# Side-chain swaps in a nanobody against a DUF3006 protein

The target was a DUF3006 domain-containing protein from Bacillaceae.

Target sequence: MNKYRLDRFEGTFAILVHEEAGGNELPVLKERLVASAKPGDILIIDFDSMGSLKHVEILPEVKKMENA

Starting nanobody, numbered sequentially along the chain: QVQLVESGGGSVQAGGSLRLSCAASGTISSIYLMGWFRQAPGKEREGVAALEVGDGDSYYADSVKGRFTVSLDNAKNTVYLQMNSLKPEDTALYYCAATTLYRDSSGRPQRIVYWGQGTQVTVSA

Computed backbone of the complex, before any changes:
């Protein structure tokens, strides 16, 4: 399972940030996310073995990882 | 690795048409989504059109719906953006993006995006 932060919408795309991969941005179609997703949400996304979106879930309030 | 090369940009008068091309090379069998973004000076980037490679479904931003059409030529691995009824507000740098399958060190499927360098479109009043 992969954690992404929904950063913003850009036209027909939602821009996700994969924080564990150096903050790289990943555009996905808005229509492939749950309708209630908003900027700031943490999403759990699974891709199938072919790379297609398999599962999208909004995490409820997620505490930050506390390292250091 | 995927390389994307855009072409077809230029200058046109309002009401005119242009067709942009985005040719993909490299490990192209892994591409699932191709799209077009644009950005004008002083404005936020906007994703204007997208095509899902498998199903052939296309998606458009409201600002271009009915005027722009995205299509795919599978034989050439090239996505096109047909832009009709162009307006001065369509002036921007247009670039394509492709999302691909990437497997991390644990073999889990991930998506990664590749970007083209962009092609300028200028629409004069």
């Amino acid at each position: 399972m992969n954690k992404y932060r929904l950063d913003r919408f850009e036209g027909t795309f939602a821009i996700l940030v994969h924080e564990e991969a150096g903050g790289n941005e990943l555009p996905v179609l808005k229509e492939r996310l749950v309708a209630s997703a908003k900027p700031g949400d943490i999403l759990i996304i699974d891709f199938d073995s072919m790379g297609s979106l398999k599962h999208v879930e909004i995490l409820p309030e997620v505490k930050k990882m506390e390292n250091a | 690795q995927v390389q994307l090369v855009e072409s077809g940009g230029g200058s046109v008068q309002a009401g005119g048409s242009l067709r942009l091309s985005c040719a993909a090379s490299g490990t192209i069998s892994s591409i699932y989504l191709m799209g077009w973004f644009r950005q004008a000076p002083g404005k936020e980037r906007e994703g204007v059109a997208a095509l899902e490679v498998g199903d052939g479904d296309s998606y458009y931003a409201d600002s271009v719906k009915g005027r722009f059409t995205v299509s795919l030529d599978n034989a050439k691995n090239t996505v096109y953006l047909q832009m009709n009824s162009l307006k001065p507000e369509d002036t921007a740098l247009y670039y394509c993006a492709a999302t691909t399958l990437y497997r991390d060190s644990s073999g889990r499927p991930q998506r990664i995006v590749y970007w083209g360098q962009g092609t300028q479109v200028t629409v004069s009043a």

Every structure and outcome here was computed, so "better" and "worse" describe predictions rather than measured binding.

## Around target F13 and along CDR3

The first variant carried G35->D in CDR1 and R103->P in CDR3, and was predicted to bind far worse than its parent, the starting design. Binder G35 had just grazed target F13, as binder R103 had target S49, and the variant found no reliable placement. A carboxylate beside an aromatic ring may have been costly to bury, or proline may have bent the loop, but the two effects could not be separated.

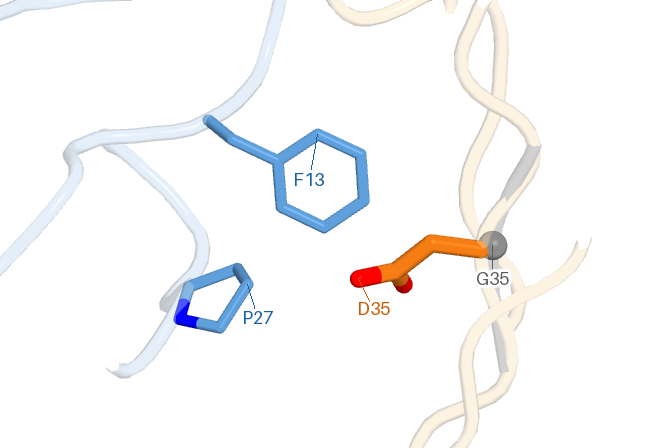
G35->D laid onto the parent's pose, with the old side chain gray, the new one orange, and target F13 and P27 blue. These views use one predicted model apiece and draw its polar contacts as dashes; the discussion ignores those that don't recur across predictions.

Swapping T99->I, P109->F and R111->N in CDR3 left predicted binding about the same, and the parent stayed. Binder F109 lay against target F47, D48 and S49 and made a backbone hydrogen bond to target N2, where proline had made only light contact. Binder N111 still met target L26 and F47 but lacked arginine's hydrogen bond to the target G51 backbone, while I99 remained peripheral. Gains and losses may have cancelled.

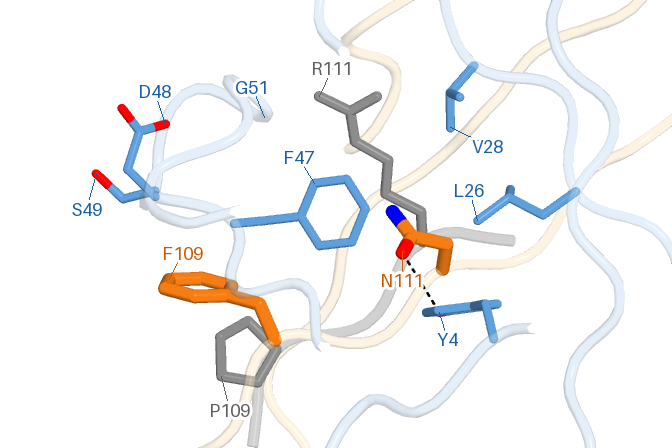
R111->N and P109->F near target L26, F47, D48, S49 and G51.

With A50->N in CDR2 and P109->V in CDR3, the nanobody was predicted to bind far worse. The methyl group of binder A50 had rested on target F13, and binder P109 had brushed target N2 and F47. No dependable complex emerged. A larger, polar amide seemed a poor partner for the F13 ring, although losing proline's rigidity could also have mattered.

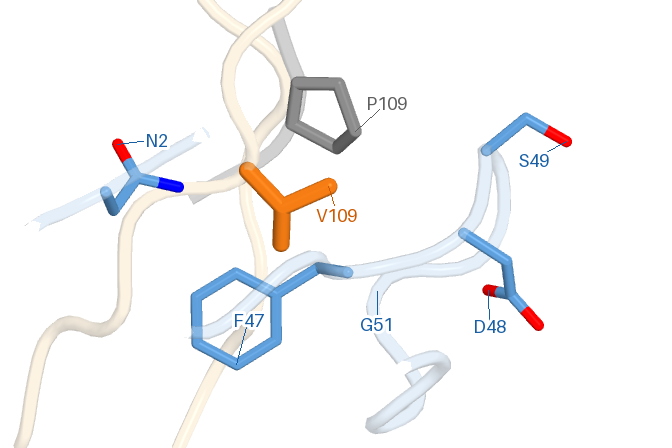
P109->V laid onto the parent's pose, near target N2, F47, D48 and S49.

## CDR1 and its neighbours, facing target M50 and L29

The single CDR1 swap Y32->N was predicted to bind better, and this variant became the parent. Tyrosine had leaned on target M50 and G51, whereas asparagine only skimmed them. Elsewhere, binder R111 gained packing against target L53. Since the direct contact shrank, the benefit may have come from removing a bulky ring and letting neighbouring CDR3 settle against the target.

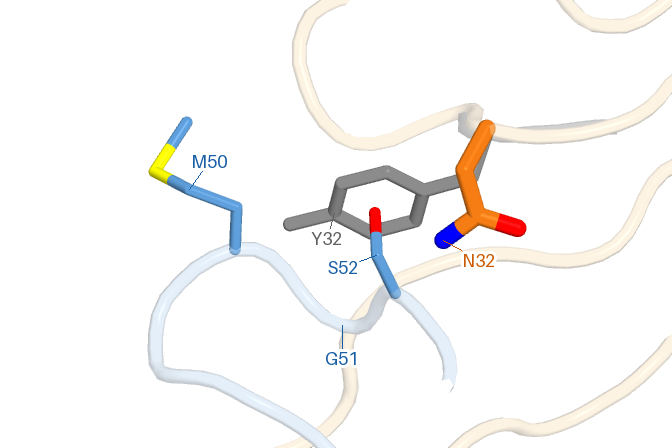
Y32->N beside target M50, G51 and S52.

Next came L33->Q, P109->R and V113->I, a combination predicted to bind far worse. In the parent, binder L33 met target L29, binder P109 now lay on target F47, D48 and S49, and binder V113 rested on target P27. The variant could not be placed with confidence. Putting polar or charged groups into largely nonpolar contacts was a plausible cause, though the larger isoleucine might have contributed.

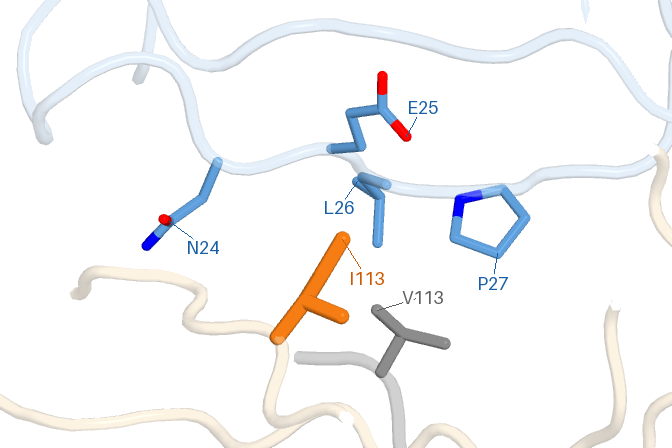
V113->I near target E25, L26 and P27.

Predicted binding was also far worse for L33->F with A50->G, and the binding mode became uncertain. Binder L33 and A50 had covered target L29 and F13, respectively. Phenylalanine may have crowded the first site, while glycine removed the methyl group from the second and loosened the backbone. Enlarging one side chain and shrinking another need not preserve a fit.

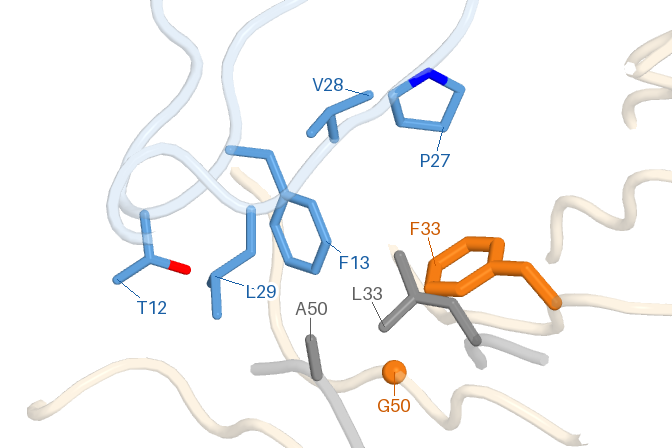
L33->F and A50->G near target F13, P27 and L29.

Pairing N32->H with Y59->T in CDR2 gave a variant predicted to bind worse. Binder H32 hydrogen-bonded to the target M50 backbone and pressed against G51. Binder T59 kept contact with target E31 and hydrogen-bonded to target T12, but gave up tyrosine's packing on target L29 and its bond to target R32. Binder D57 gained a salt bridge to that arginine, while binder R111 left target L53. The new polar contacts perhaps failed to repay the lost hydrophobic packing.

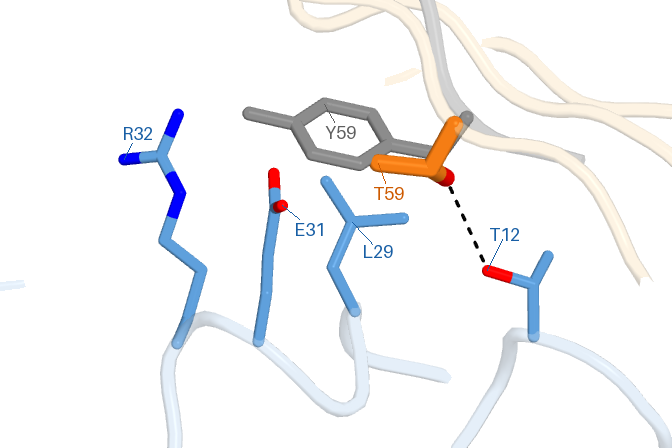
Y59->T among target T12, L29, E31 and R32.

The CDR1 swaps N32->D and L33->I together were predicted to bind worse. Locally little changed: binder I33 still met target L29, and binder D32 grazed target G51. Farther away, binder Y59 lost its hydrogen bond to target R32, and binder R111 lost target L53. This suggested that a new charge or different branching in CDR1 could shift the adjacent loops.

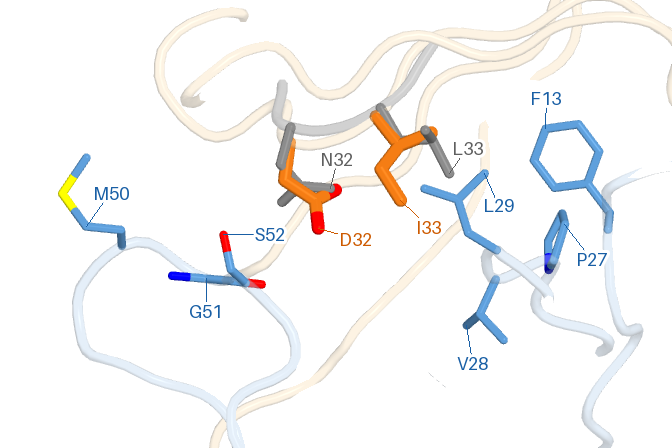
L33->I and N32->D near target L29, M50 and G51.

## CDR2 at target R32, and the CDR3 flank

A variant combining E52->M, R111->Y and I112->T was predicted to bind far worse, and it yielded no trustworthy pose. Binder E52 had touched target L29 and formed a salt bridge with target R32, which methionine could not reproduce. Binder R111 had stretched across target L26, F47 and L53 and bonded to the G51 backbone, a path a rigid ring might not follow. Binder I112 had only brushed target L26.

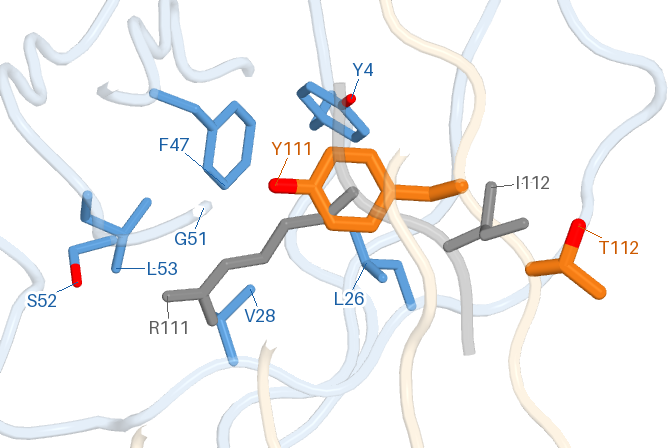
R111->Y and I112->T near target L26, F47, G51 and L53.

For Y59->L, L101->H and Q110->F, the prediction was again far worse binding, with no convincing arrangement of the chains. Binder Y59 had engaged target L29, E31 and R32, binder L101 had covered target M50 and G51, and binder Q110 had hydrogen-bonded to target N2. Each swap changed the chemistry of an existing contact, so any of them could have been responsible.

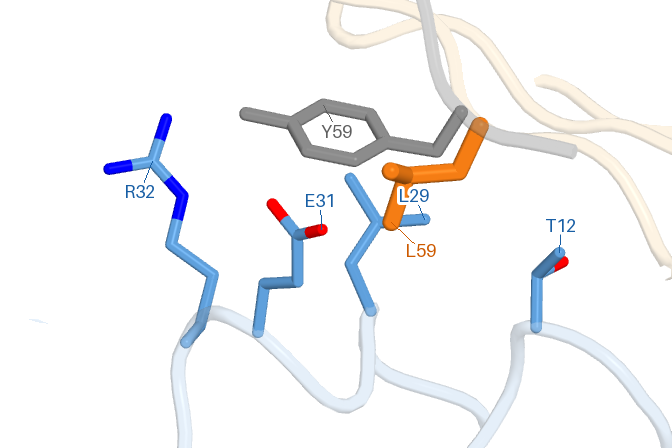
Y59->L beside target L29, E31 and R32.

Shortening two side chains through N32->S and E52->D made predicted binding worse. Binder S32 sat against target G51, and binder D52 kept the salt bridge to target R32 but no longer reached target L29. Although binder Q110 gained a hydrogen bond to target H18, binder L101, R103 and P109 lost contacts with target M50, S49 and D48, respectively. Glutamate's extra methylene may have mattered alongside its charge, but the serine could equally have unsettled CDR3.

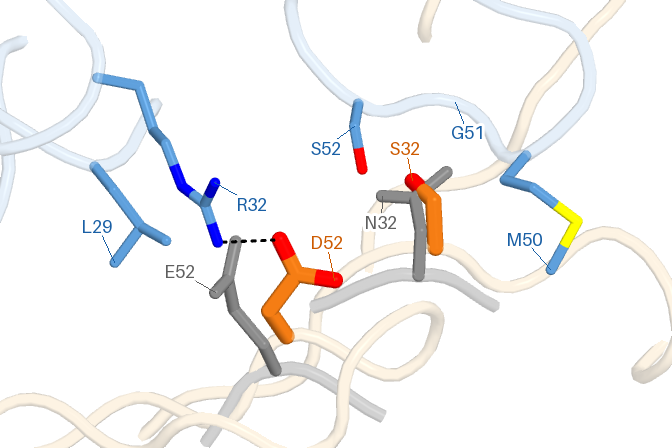
E52->D and N32->S near target L29, R32, M50 and G51.

Y59->W together with P109->F was predicted to bind far worse. Binder Y59 had lain on target L29 and E31, and binder P109 on target F47, D48 and S49, but the variant had no well-defined pose. Because F109 had been tolerated earlier, suspicion fell on the bulk of tryptophan, though that earlier variant had a different parent and companion swaps.

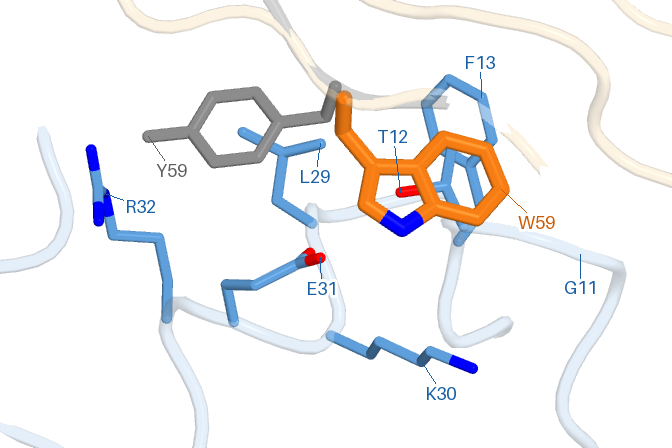
Y59->W laid onto the parent's pose, near target T12, L29, E31 and R32.

The variant with Y59->F and Q110->D was predicted to bind better and took over as the parent. Binder F59 kept target L29 and E31 and packed against target R32 in place of the hydrogen bond, while binder D57 formed a salt bridge to that arginine. Binder D110 rested against target N2 and hydrogen-bonded to target Y4 instead. Binder R108 also reached target M1, and binder P109 made a backbone hydrogen bond to target N2, though binder R111 lost target L53. Removing the hydroxyl may have freed the target arginine for a charged partner, but neither swap was tested alone.

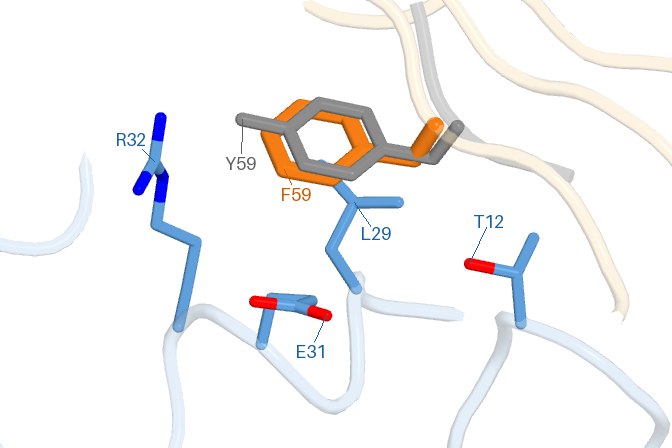
Y59->F among target T12, L29, E31 and R32.

## Target L26, the F47 to G51 segment and the rim

On its own, L101->A made no appreciable difference to predicted binding, and the parent was retained. Alanine still met target M50 but no longer G51, and binder N32 gained a hydrogen bond to the target M50 backbone. Meanwhile binder R103, R108 and P109 lost contacts with target S49, M1 and N2, respectively. Leucine's bulk appeared dispensable.

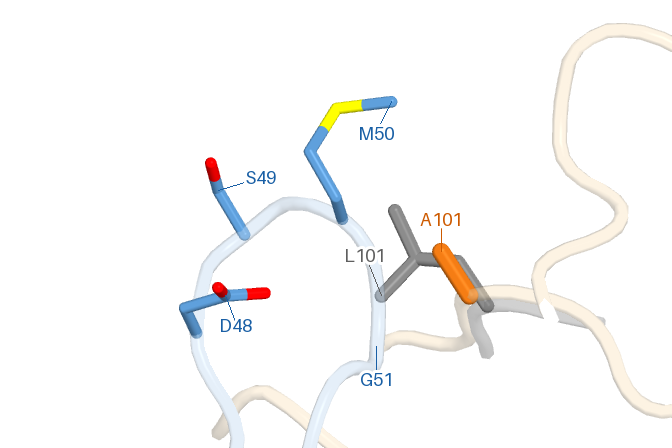
L101->A beside target S49, M50 and G51.

R111->N alone was likewise predicted to bind about as well as the parent, which it did not replace. Asparagine kept target L26 and the hydrogen bond to the target G51 backbone, but not the packing on target F47. Binder T99 settled onto target P27, and binder R103 lost its bond to target S49. The position apparently needed neither arginine's length nor its charge.

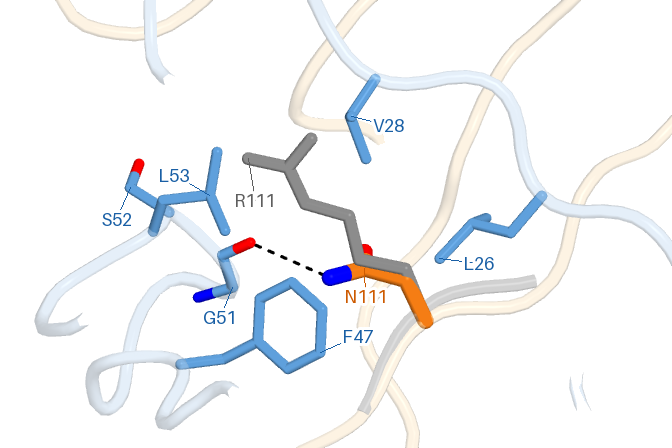
R111->N near target L26, F47 and G51.

Combining A50->V, D55->S and R108->I led to far worse predicted binding and no credible complex. Serine removed the charge behind binder D55's salt bridge to target R32, and isoleucine replaced an arginine that had touched target M1. Branched valine may have been too large where binder A50 met target F13, although its effect was not isolated.

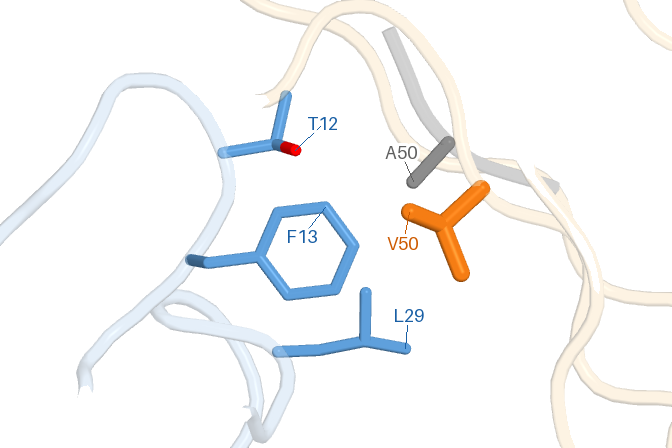
A50->V beside target T12, F13 and L29.

With N32->E, D110->T and R111->Y, the nanobody was predicted to bind far worse, and its placement was again doubtful. The parent's D110 and R111 had hydrogen-bonded to target Y4 and G51, respectively, and its N32 had skimmed target M50 and G51. Both variants containing Y111 had now lost their pose, which hinted at a poorly fitting ring without clearing the other swaps.

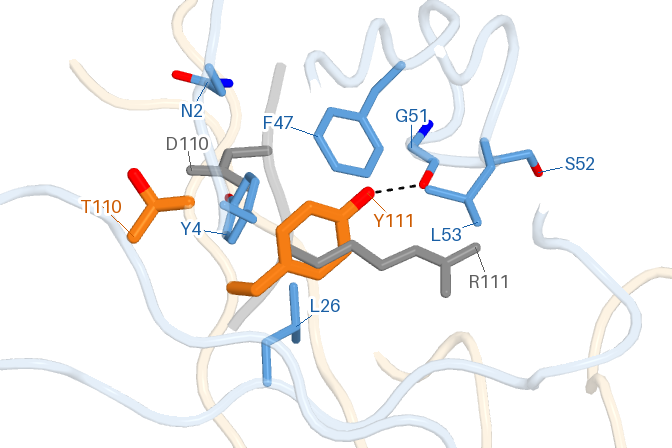
R111->Y and D110->T near target N2, Y4, L26, F47 and G51.

Together, T99->I, L101->A and R111->N were predicted to bind better, and all were carried forward. Binder I99 packed against target L26, binder A101 held target M50, and binder N111 met target L26 and G51 while bonding to the G51 backbone. Binder N32 bonded to the target M50 backbone and closed onto G51, and binder P109 gained target S49. In exchange, binder D55 and F59 lost their contacts with target R32, and binder R103 its bond to target S49. Each swap had appeared earlier in a neutral variant, so the gain may have been cooperative, with shorter side chains letting isoleucine reach target L26. T99->I was never tried alone.

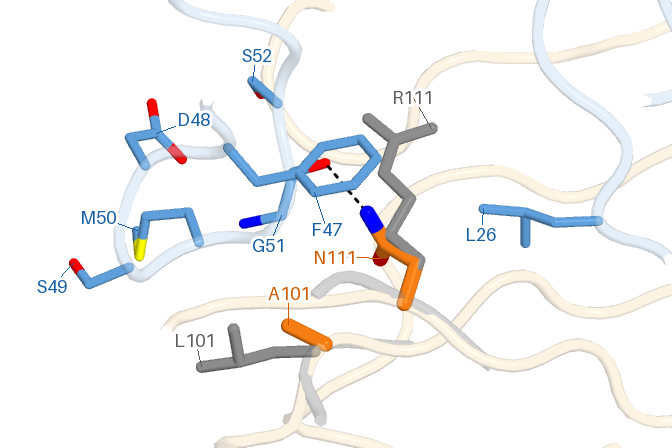
R111->N and L101->A near target L26, F47, M50 and G51.

## The interface as a whole

That last variant was the best overall. It carried Y32->N, Y59->F, T99->I, L101->A, Q110->D and R111->N, had a confidently modelled interface, and was predicted to bind far better than the starting design.

Final sequence: QVQLVESGGGSVQAGGSLRLSCAASGTISSINLMGWFRQAPGKEREGVAALEVGDGDSFYADSVKGRFTVSLDNAKNTVYLQMNSLKPEDTALYYCAAITAYRDSSGRPDNIVYWGQGTQVTVSA

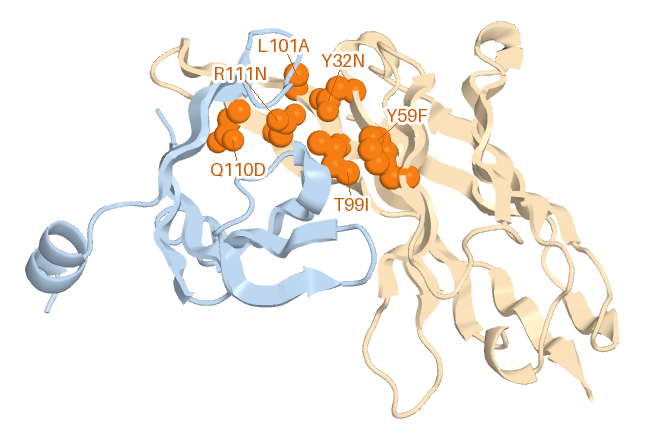
The whole final complex, with the target pale blue, the binder pale orange and the side chains that differ from the start as orange spheres.

The predictions favored close nonpolar cover over target F13, L26, P27 and L29, supplied by binder L33, F37, A50, F59, I99, V113 and W115. At binder position 59 they favored a six-membered aromatic ring, as variants with threonine, leucine or tryptophan all fared worse. Beside target M50 and G51, compact side chains served well. Binder N32 gave the only gain traced to a single swap, A101 was sufficient, and both N32 and N111 offered amides to the target backbone.

Around that core, the favored design met target R32 with acidic binder E52 and D57, bonded binder D110 to target Y4, and laid binder P109 along target F47 to S49. In the framework, binder R45 formed salt bridges with target E10 and E25, and the binder G47 backbone paired with target E10 and T12, though no swap tested these contacts.

The predictions disfavored variants that replaced binder L33, A50 or E52, put tyrosine at 111, or brought polar groups against the hydrophobic patch. Those swaps always came with others, so each warning remained an inference. Overall, the models preferred snug packing and modest side chains to added bulk, and new polar contacts did not reliably make up for lost packing.